User: The target is a DUF1223 domain-containing protein from Rhodobacterales, and the binder is a 64-residue minibinder. Nothing here has been tested in the lab; structures and binding outcomes alike are computed by a model.
Target sequence: MRVFKDAALAMGMMIGAATIGLQATSVSAGPITSPVVIELYTSQGCSSCPPADELLAELASHEDVLPLALHVDYWDYIGWKDEFASPAYTNRQKGYAHVGQRRMIYTPQMVIMGREDVVGANVPAVTSLLKKYNDTPAPIAMQLYDEGDSVRLTATAVQELQEGVPHFVQLVRYAPMRTVSIKRGELAGHTLDYANVVSTLEVIHQWDGTGELDLSVSLDDELRSALLIQAGPYGPIVGAAKLD
Starting binder, the first reference: MRRVRRVRLARDMPVESPFFDFDGNVLRVFSDGDIYSDSDDDDDEDFIEEVVEFLEENYGFEVE

Co-folded model of the target and the binder:
Amino acid sequence: MRVFKDAALAMGMMIGAATIGLQATSVSAGPITSPVVIELYTSQGCSSCPPADELLAELASHEDVLPLALHVDYWDYIGWKDEFASPAYTNRQKGYAHVGQRRMIYTPQMVIMGREDVVGANVPAVTSLLKKYNDTPAPIAMQLYDEGDSVRLTATAVQELQEGVPHFVQLVRYAPMRTVSIKRGELAGHTLDYANVVSTLEVIHQWDGTGELDLSVSLDDELRSALLIQAGPYGPIVGAAKLD
Amino acid sequence: MRRVRRVRLARDMPVESPFFDFDGNVLRVFSDGDIYSDSDDDDDEDFIEEVVEFLEENYGFEVE
């Protein structure tokens, strides 16, 4: 009915103005299933890493997996600076190694659910561990509330969590894909695609594992965002949520 | 770079792999089980043994 440029225009103006001004933003809510988290420690300088990088890219298409690529900084000596690298990711890898009673780090390494240390190119081992954790009930129940430019997460423990251990809520922002033409080092002359490249990983909250966790996270315009809920700084991941 | 150990892998590694300690020292493991150090200094036997144990766990050693 676009005919009333006469009397209907006056009525439509009055109703439209008041209605538009009072309309609330729609909020979407629902329980989520925590994906299995994989942290791949990798580098553009690492000639043994491409098979693990390819596996990670394959896993990125699976809804029940959150595969993340963390580029370490200790390969730069080979003459190619990895622009995705950060000492923060090297330090996180060292933290996992220390808790796992190792005094060495290597690439490609996958850390699964903050518990399992696996050679990243070992497809059968990774696949077996993914099945193990997919078959394991999550110890927390989570809901997401879509609030437009932000997402609200609520969580409660449905199994007893470790007492006396802070649970770190960590915000991860990552790029779904980055393509790099490598000019120097062992991979010189290759153009490689890197999936889910972590740009930042920050603790935004501590939760003692009791009561309801309830927080809101602003989304990024370019990067995807996820939350990891981890017992202690390098212990088990008890839950995770893809926010977008 | 000098060889510091050779192990007899039951399965060849598909590609060579460097291992780093927390101080940034490097051992390079080649597909045939040769292990090289990039350091000119005396070797860290604890670090070498940890790499050797990792290789056994993931690739196995020949019995002979």
The first trial makes three replacements together: Glu16 to Asp, Phe20 to Leu and Val26 to Ala. Glu16, on strand 2, sits near the target's Glu186, a like charge. Phe20, on the same strand, packs against the target's Tyr74 and Tyr77 and pairs backbone to backbone with Ile105. Val26, on strand 3, has no steady target contact. Would binding suffer?

Model: No, it is predicted to hold steady, so the reference stays as it is. Asp16 keeps the like charge near Glu186, and Leu20 keeps Tyr74 and the backbone pairing but loses Tyr77. Ala26 still touches nothing steadily. Each replacement is mild in character, which may be why little changes.

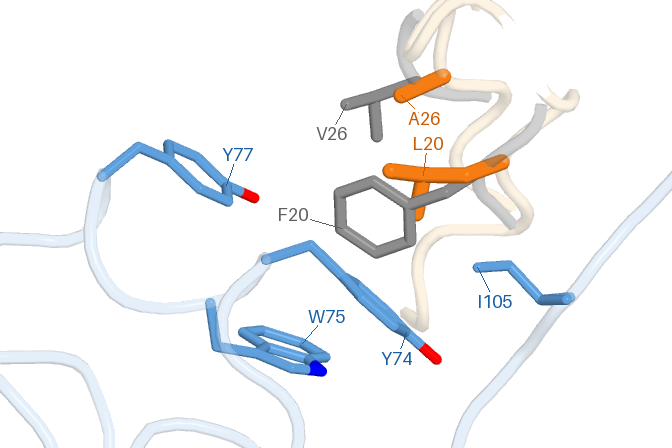
Phe20 to Leu and Val26 to Ala beside the target's Tyr74, Trp75, Tyr77 and Ile105; old side chains are gray, new ones orange and target residues blue. Here and below, any dashes link polar atoms that lie close in one sampled model; only those that persist from model to model count as bonds in the text.

User: Now Phe20 to Leu alone, on the same reference. Would you expect it to help the binder engage the target?

Model: No, predicted engagement seems unaffected, and the reference stands. Leu20 gives up Tyr77 but packs on Tyr74 and Ile105, with the backbone pairing intact. A smaller greasy side chain seems to be enough here.

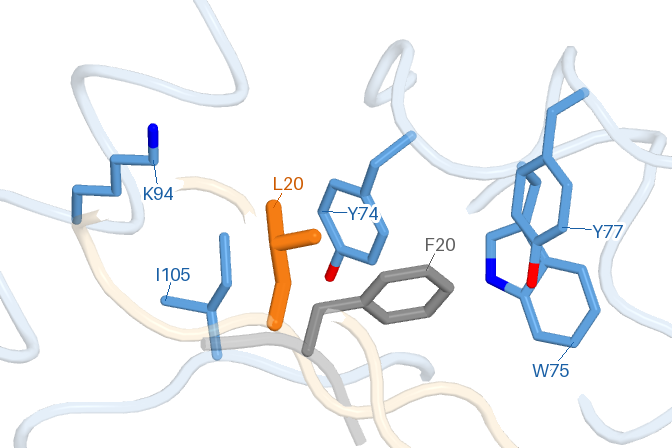
Phe20 to Leu, with the target's Tyr74, Trp75, Tyr77, Lys94 and Ile105.

User: Next is Phe22 to Asn. Phe22 lies in a loop and packs against the target's Lys94, Ala97, Arg103 and Met104. True or false: this variant would outperform the reference.

Model: False; it is predicted to underperform, and Phe22 stays. The model can't place Asn22 with confidence, and none of the old contacts is reliably kept. Asn is smaller and polar, so it probably can't replace the greasy surface that Phe offers.

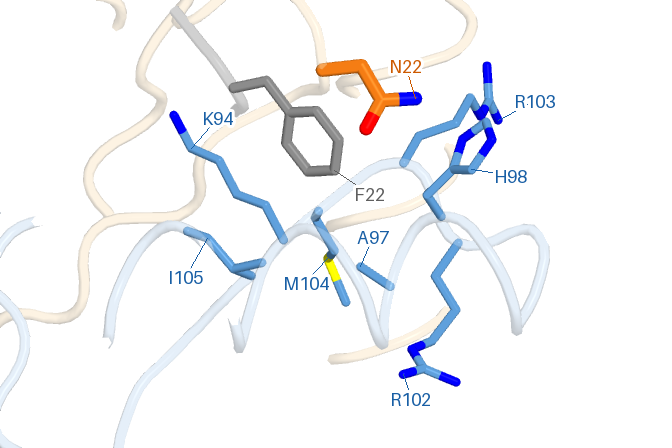
Phe22 to Asn, with the target's Lys94, Ala97, His98, Arg102, Arg103, Met104 and Ile105.

User: Phe47 to Asp moves to helix 1, where Phe47 packs on the target's Met104. How does it compare with the reference?

Model: It probably matches the reference, which is kept. Asp47 still touches Met104 and forms a salt bridge with the target's Arg103. Nearby, the binder's Leu27 gains contact with Met104 and Glu50 a hydrogen bond to that residue's backbone, while Phe54 loses its Met104 contact. The new charge pairing may offset the lost aromatic ring.

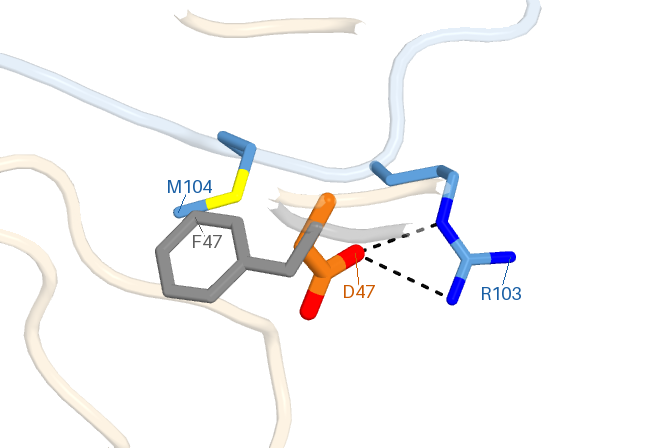
Phe47 to Asp, with the target's Arg103 and Met104.

User: Phe19 to Ile returns to strand 2. Phe19 packs on the target's Met104 and Tyr106. Does the replacement weaken or strengthen binding?

Model: Neither; predicted binding is steady, and Phe19 remains. Ile19 keeps Met104 but loses Tyr106. It is still greasy, which may suffice against Met104.

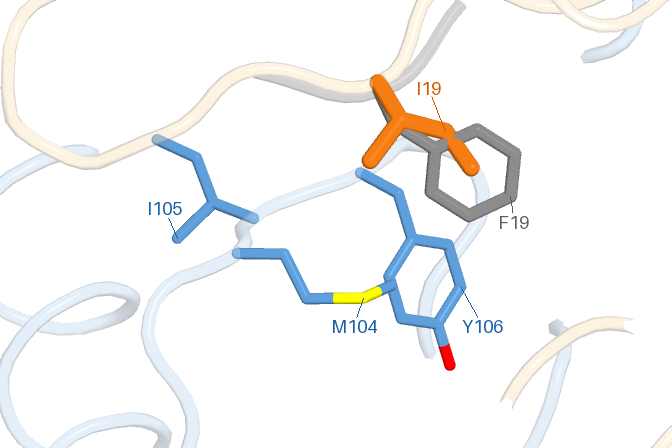
Phe19 to Ile, with the target's Met104, Ile105 and Tyr106.

User: The next trial combines Ser17 to Asp, Phe20 to Leu and Phe22 to Leu. Ser17, on strand 2, only grazes the target's Ser48; Phe20 and Phe22 have the contacts already described. How does the set alter the interaction?

Model: The interaction is predicted to be enhanced, so all three replacements enter the new reference. Asp17 lightly touches Ser48 and Trp75, Leu20 packs on Tyr74 and Ile105, and Leu22 packs on Lys94, His98 and Arg103. The binder's Val15 also reaches Glu186. Since Phe20 to Leu alone changed little, the gain probably needs Asp17, Leu22 or the combination, but nothing here separates them.

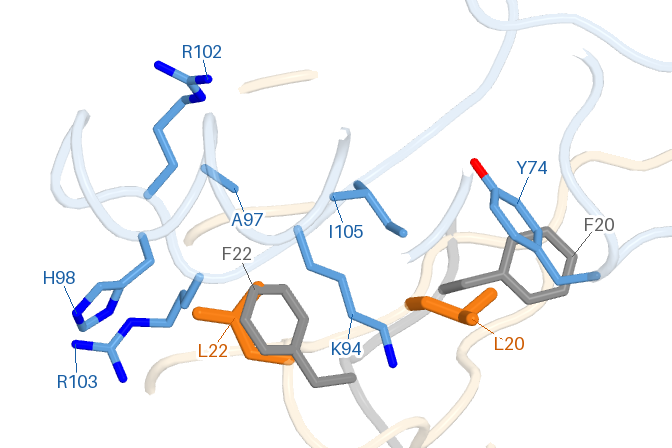
Phe22 to Leu and Phe20 to Leu, with the target's Tyr74, Lys94, Ala97, His98, Arg102, Arg103 and Ile105.

User: On that reference, take Pro14 to Trp. Pro14 is a loop residue that lightly touches the target's Ser47 and Ser48. Would binding suffer?

Model: No, it is expected to hold steady, and Pro14 is kept. Trp14 makes the same light contacts with the two serines. Its much larger ring seems to find nothing more to grip.

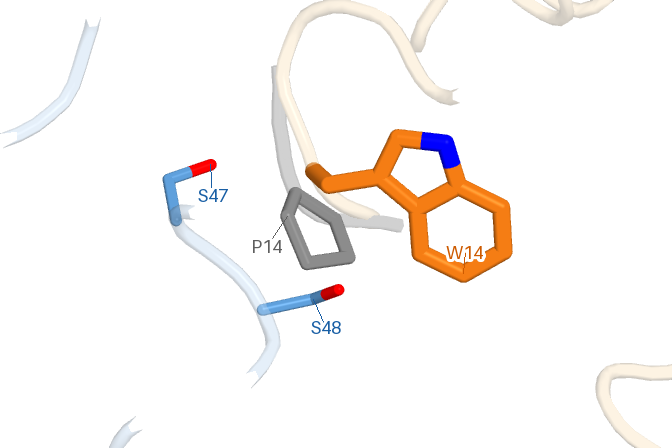
Pro14 to Trp, with the target's Ser47 and Ser48.

User: Another triple: Glu16 to Lys, Leu22 to Ile and Asn58 to Gly. Glu16 now hydrogen-bonds with the target's Tyr77 while still near Glu186, Leu22 packs on Lys94, His98 and Arg103, and Asn58, on helix 1, grazes Val119. Should this help engagement?

Model: No, it should hinder engagement, and by a large predicted margin; the reference is unchanged. None of the three new side chains is placed confidently. Lys16 would bring a charge opposite to Glu186, yet that doesn't rescue the set. The trial can't say which replacement does the damage.

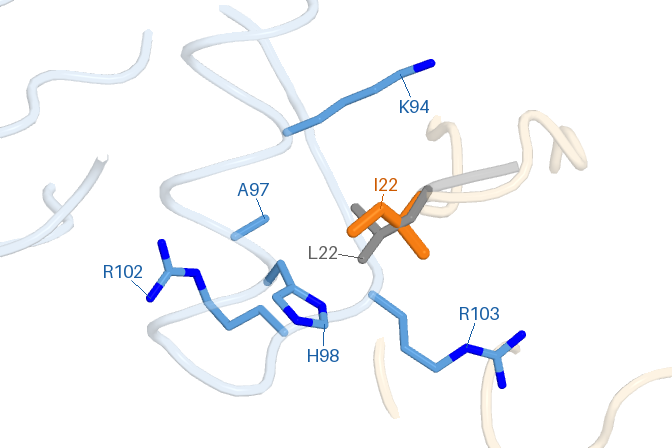
Leu22 to Ile, with the target's Lys94, Ala97, His98, Arg102 and Arg103.

User: Glu16 to Phe tests that position by itself. Glu16 has its hydrogen bond with Tyr77 and its like-charged neighbor Glu186. True or false: the variant would outperform the reference.

Model: False; it is predicted to underperform, so Glu16 stays. Phe16 packs on Tyr77 but can't keep the hydrogen bond through its greasy side chain, and that loss may matter more than relief from the like charge. Leu22 gains a backbone pairing with the target's Arg103, which evidently doesn't compensate in the model.

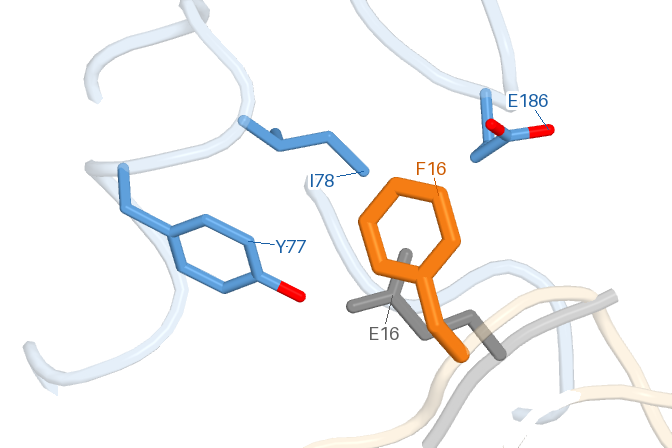
Glu16 to Phe, with the target's Tyr77, Ile78 and Glu186.

User: Asp21 to Glu keeps the charge and lengthens the side chain. Asp21, at the end of strand 2, makes only light contact with the target's Lys94, Arg103 and Met104. How does the variant compare?

Model: It probably underperforms the reference, and by a wide margin; Asp21 stays. Glu21 has no confident placement. The added length may be poorly tolerated, though such light contacts don't explain so large a predicted drop.

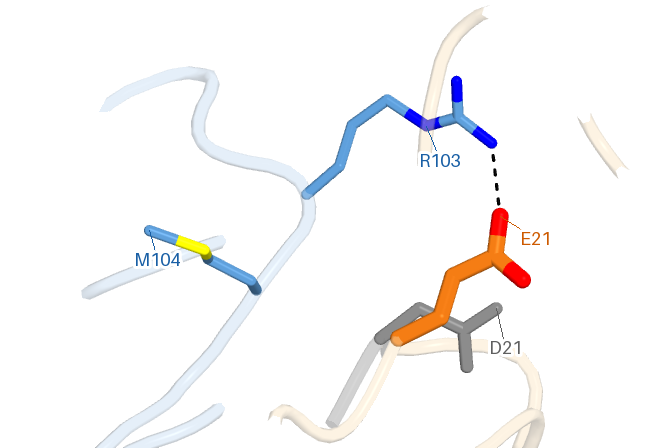
Asp21 to Glu, with the target's Arg103 and Met104.

User: Phe54 to Leu is on helix 1, where Phe54 packs on the target's Met104, Tyr106 and Val119. Does it weaken or strengthen binding?

Model: It weakens predicted binding, so Phe54 is retained. Leu54 touches the same three residues, but probably fills less space and has no aromatic ring. Elsewhere, Glu16 loses its hydrogen bond with Tyr77, while Leu22 gains a backbone pairing with Arg103 and Asn58 a hydrogen bond with the target's Asn122.

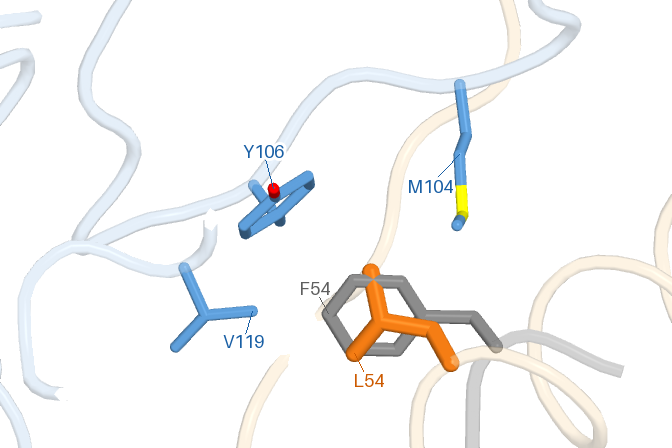
Phe54 to Leu, with the target's Met104, Tyr106 and Val119.

User: Pro18 to Ile is on strand 2. Pro18 packs on the target's Trp75 and Tyr77. How does the replacement alter the interaction?

Model: The interaction is predicted to be enhanced, and Ile18 joins the reference. It keeps Trp75 and Tyr77 and adds Tyr74. A flexible, greasy side chain probably suits this aromatic cluster better than proline's compact ring.

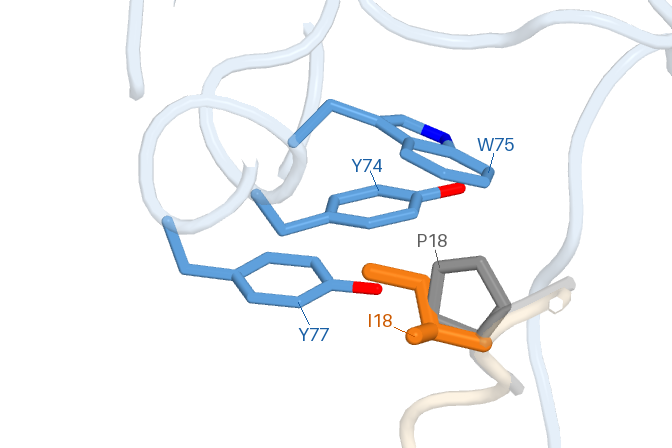
Pro18 to Ile, with the target's Tyr74, Trp75 and Tyr77.

User: With Ile18 in place, consider Val15 to Ile. Val15 sits in the loop before strand 2 and lightly touches the target's Glu186. Would binding suffer?

Model: No, the prediction holds steady, and Val15 remains. Ile15 makes the same light contact. One more carbon on a greasy side chain probably offers little to a charged glutamate.

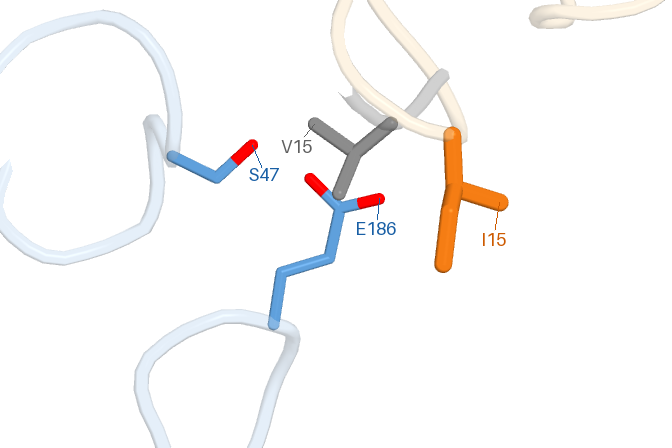
Val15 to Ile, with the target's Ser47 and Glu186.

User: Asp21 to His goes back to the position that lightly touches Lys94, Arg103 and Met104. Would you expect it to help?

Model: No, it should hinder engagement severely, according to the model, so Asp21 stays. His21 grazes only Arg103. The binder's Asp46 loses its salt bridge with Arg103, and Glu50 its contact with Arg102; a new salt bridge from Arg28 to Glu186 doesn't make up for this. Like Glu, His is bulkier than Asp, so size may again be a problem.

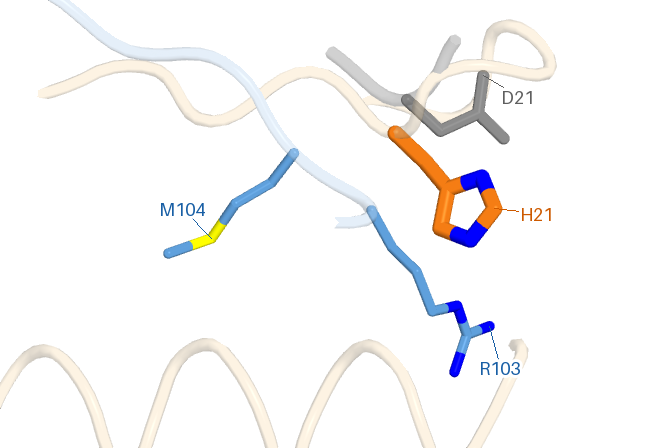
Asp21 to His, with the target's Arg103 and Met104.

User: Val15 to Lys puts a positive charge where Val15 lightly touches Glu186. True or false: it would outperform the reference.

Model: True; it is predicted to outperform it, and Lys15 is carried forward. Lys15 packs more firmly on Glu186, and Asp17 now packs on Trp75. The opposite charges of Lys15 and Glu186 are the likely reason.

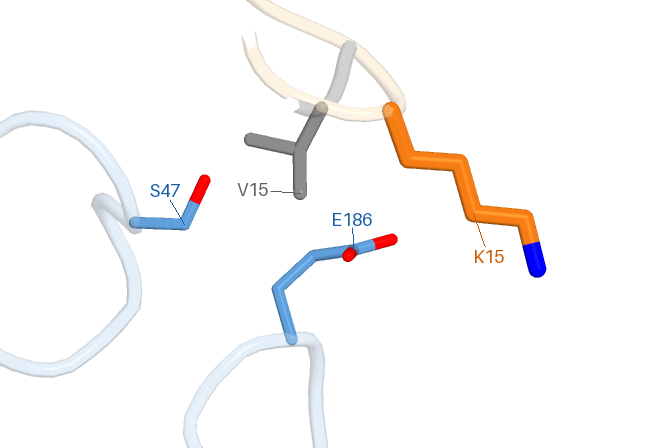
Val15 to Lys, with the target's Ser47 and Glu186.

User: One more triple: Val7 to Ile, Glu16 to Leu and Val52 to Leu. Val7, on strand 1, and Val52, on helix 1, have no steady target contact. Glu16 hydrogen-bonds with Tyr77 and packs on Tyr77 and Ile78, still near Glu186. How does the set compare?

Model: It probably underperforms the reference by a wide margin, and none of it is kept. Leu16 packs on Trp75 and Ile78 but loses Tyr77 and its hydrogen bond, and Asp17 loses Trp75. Leu22 gains a backbone pairing with Arg103. The lost polar contact is a plausible contributor, since Glu16 to Phe alone also lowers the prediction, but the three shares can't be separated.

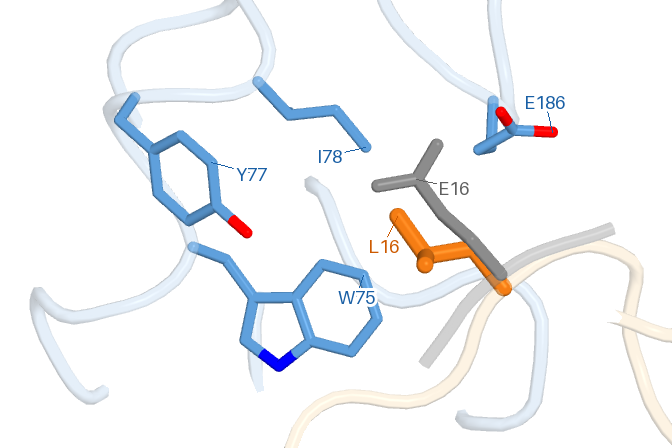
Glu16 to Leu, with the target's Trp75, Tyr77, Ile78 and Glu186.

User: Which design is best overall, and what does this target want from a binder?

Model: The best is the reference holding Lys15, Asp17, Ile18, Leu20 and Leu22, predicted to bind far better than the starting design.
Final binder: MRRVRRVRLARDMPKEDIFLDLDGNVLRVFSDGDIYSDSDDDDDEDFIEEVVEFLEENYGFEVE

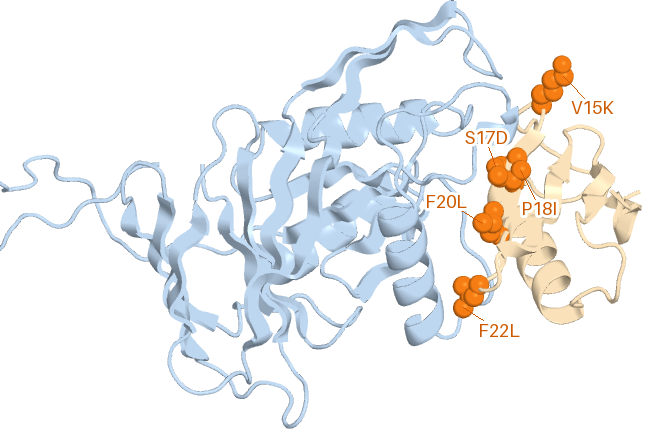
The whole final complex, with the target pale blue, the binder pale orange and the side chains that differ from the start as orange spheres.

The predictions favor a strand that meets the target's aromatic cluster with greasy side chains. Ile18 covers Tyr74, Trp75 and Tyr77, and position 20 accepts Phe or Leu. Beside them, Glu16 is best kept for its hydrogen bond with Tyr77: Phe lowers the prediction, and the sets containing Lys or Leu fare far worse, though those sets don't isolate position 16. At position 15, Lys suits the target's Glu186, where a larger greasy residue adds nothing.

Position 22 needs a greasy side chain against Lys94 and Arg103; Asn fails there in the model, while Leu works within a winning set. Asp21 should be left alone, since both Glu and His cost a great deal for reasons the contacts only partly show. On the helix, Phe54 should keep its aromatic bulk against Met104, Tyr106 and Val119. Asp46 and Glu50 offer negative charge to Arg103 and were never replaced, so keeping them is sensible but untested. Positions 14, 19 and 47 look more forgiving, at least for the single replacements tried.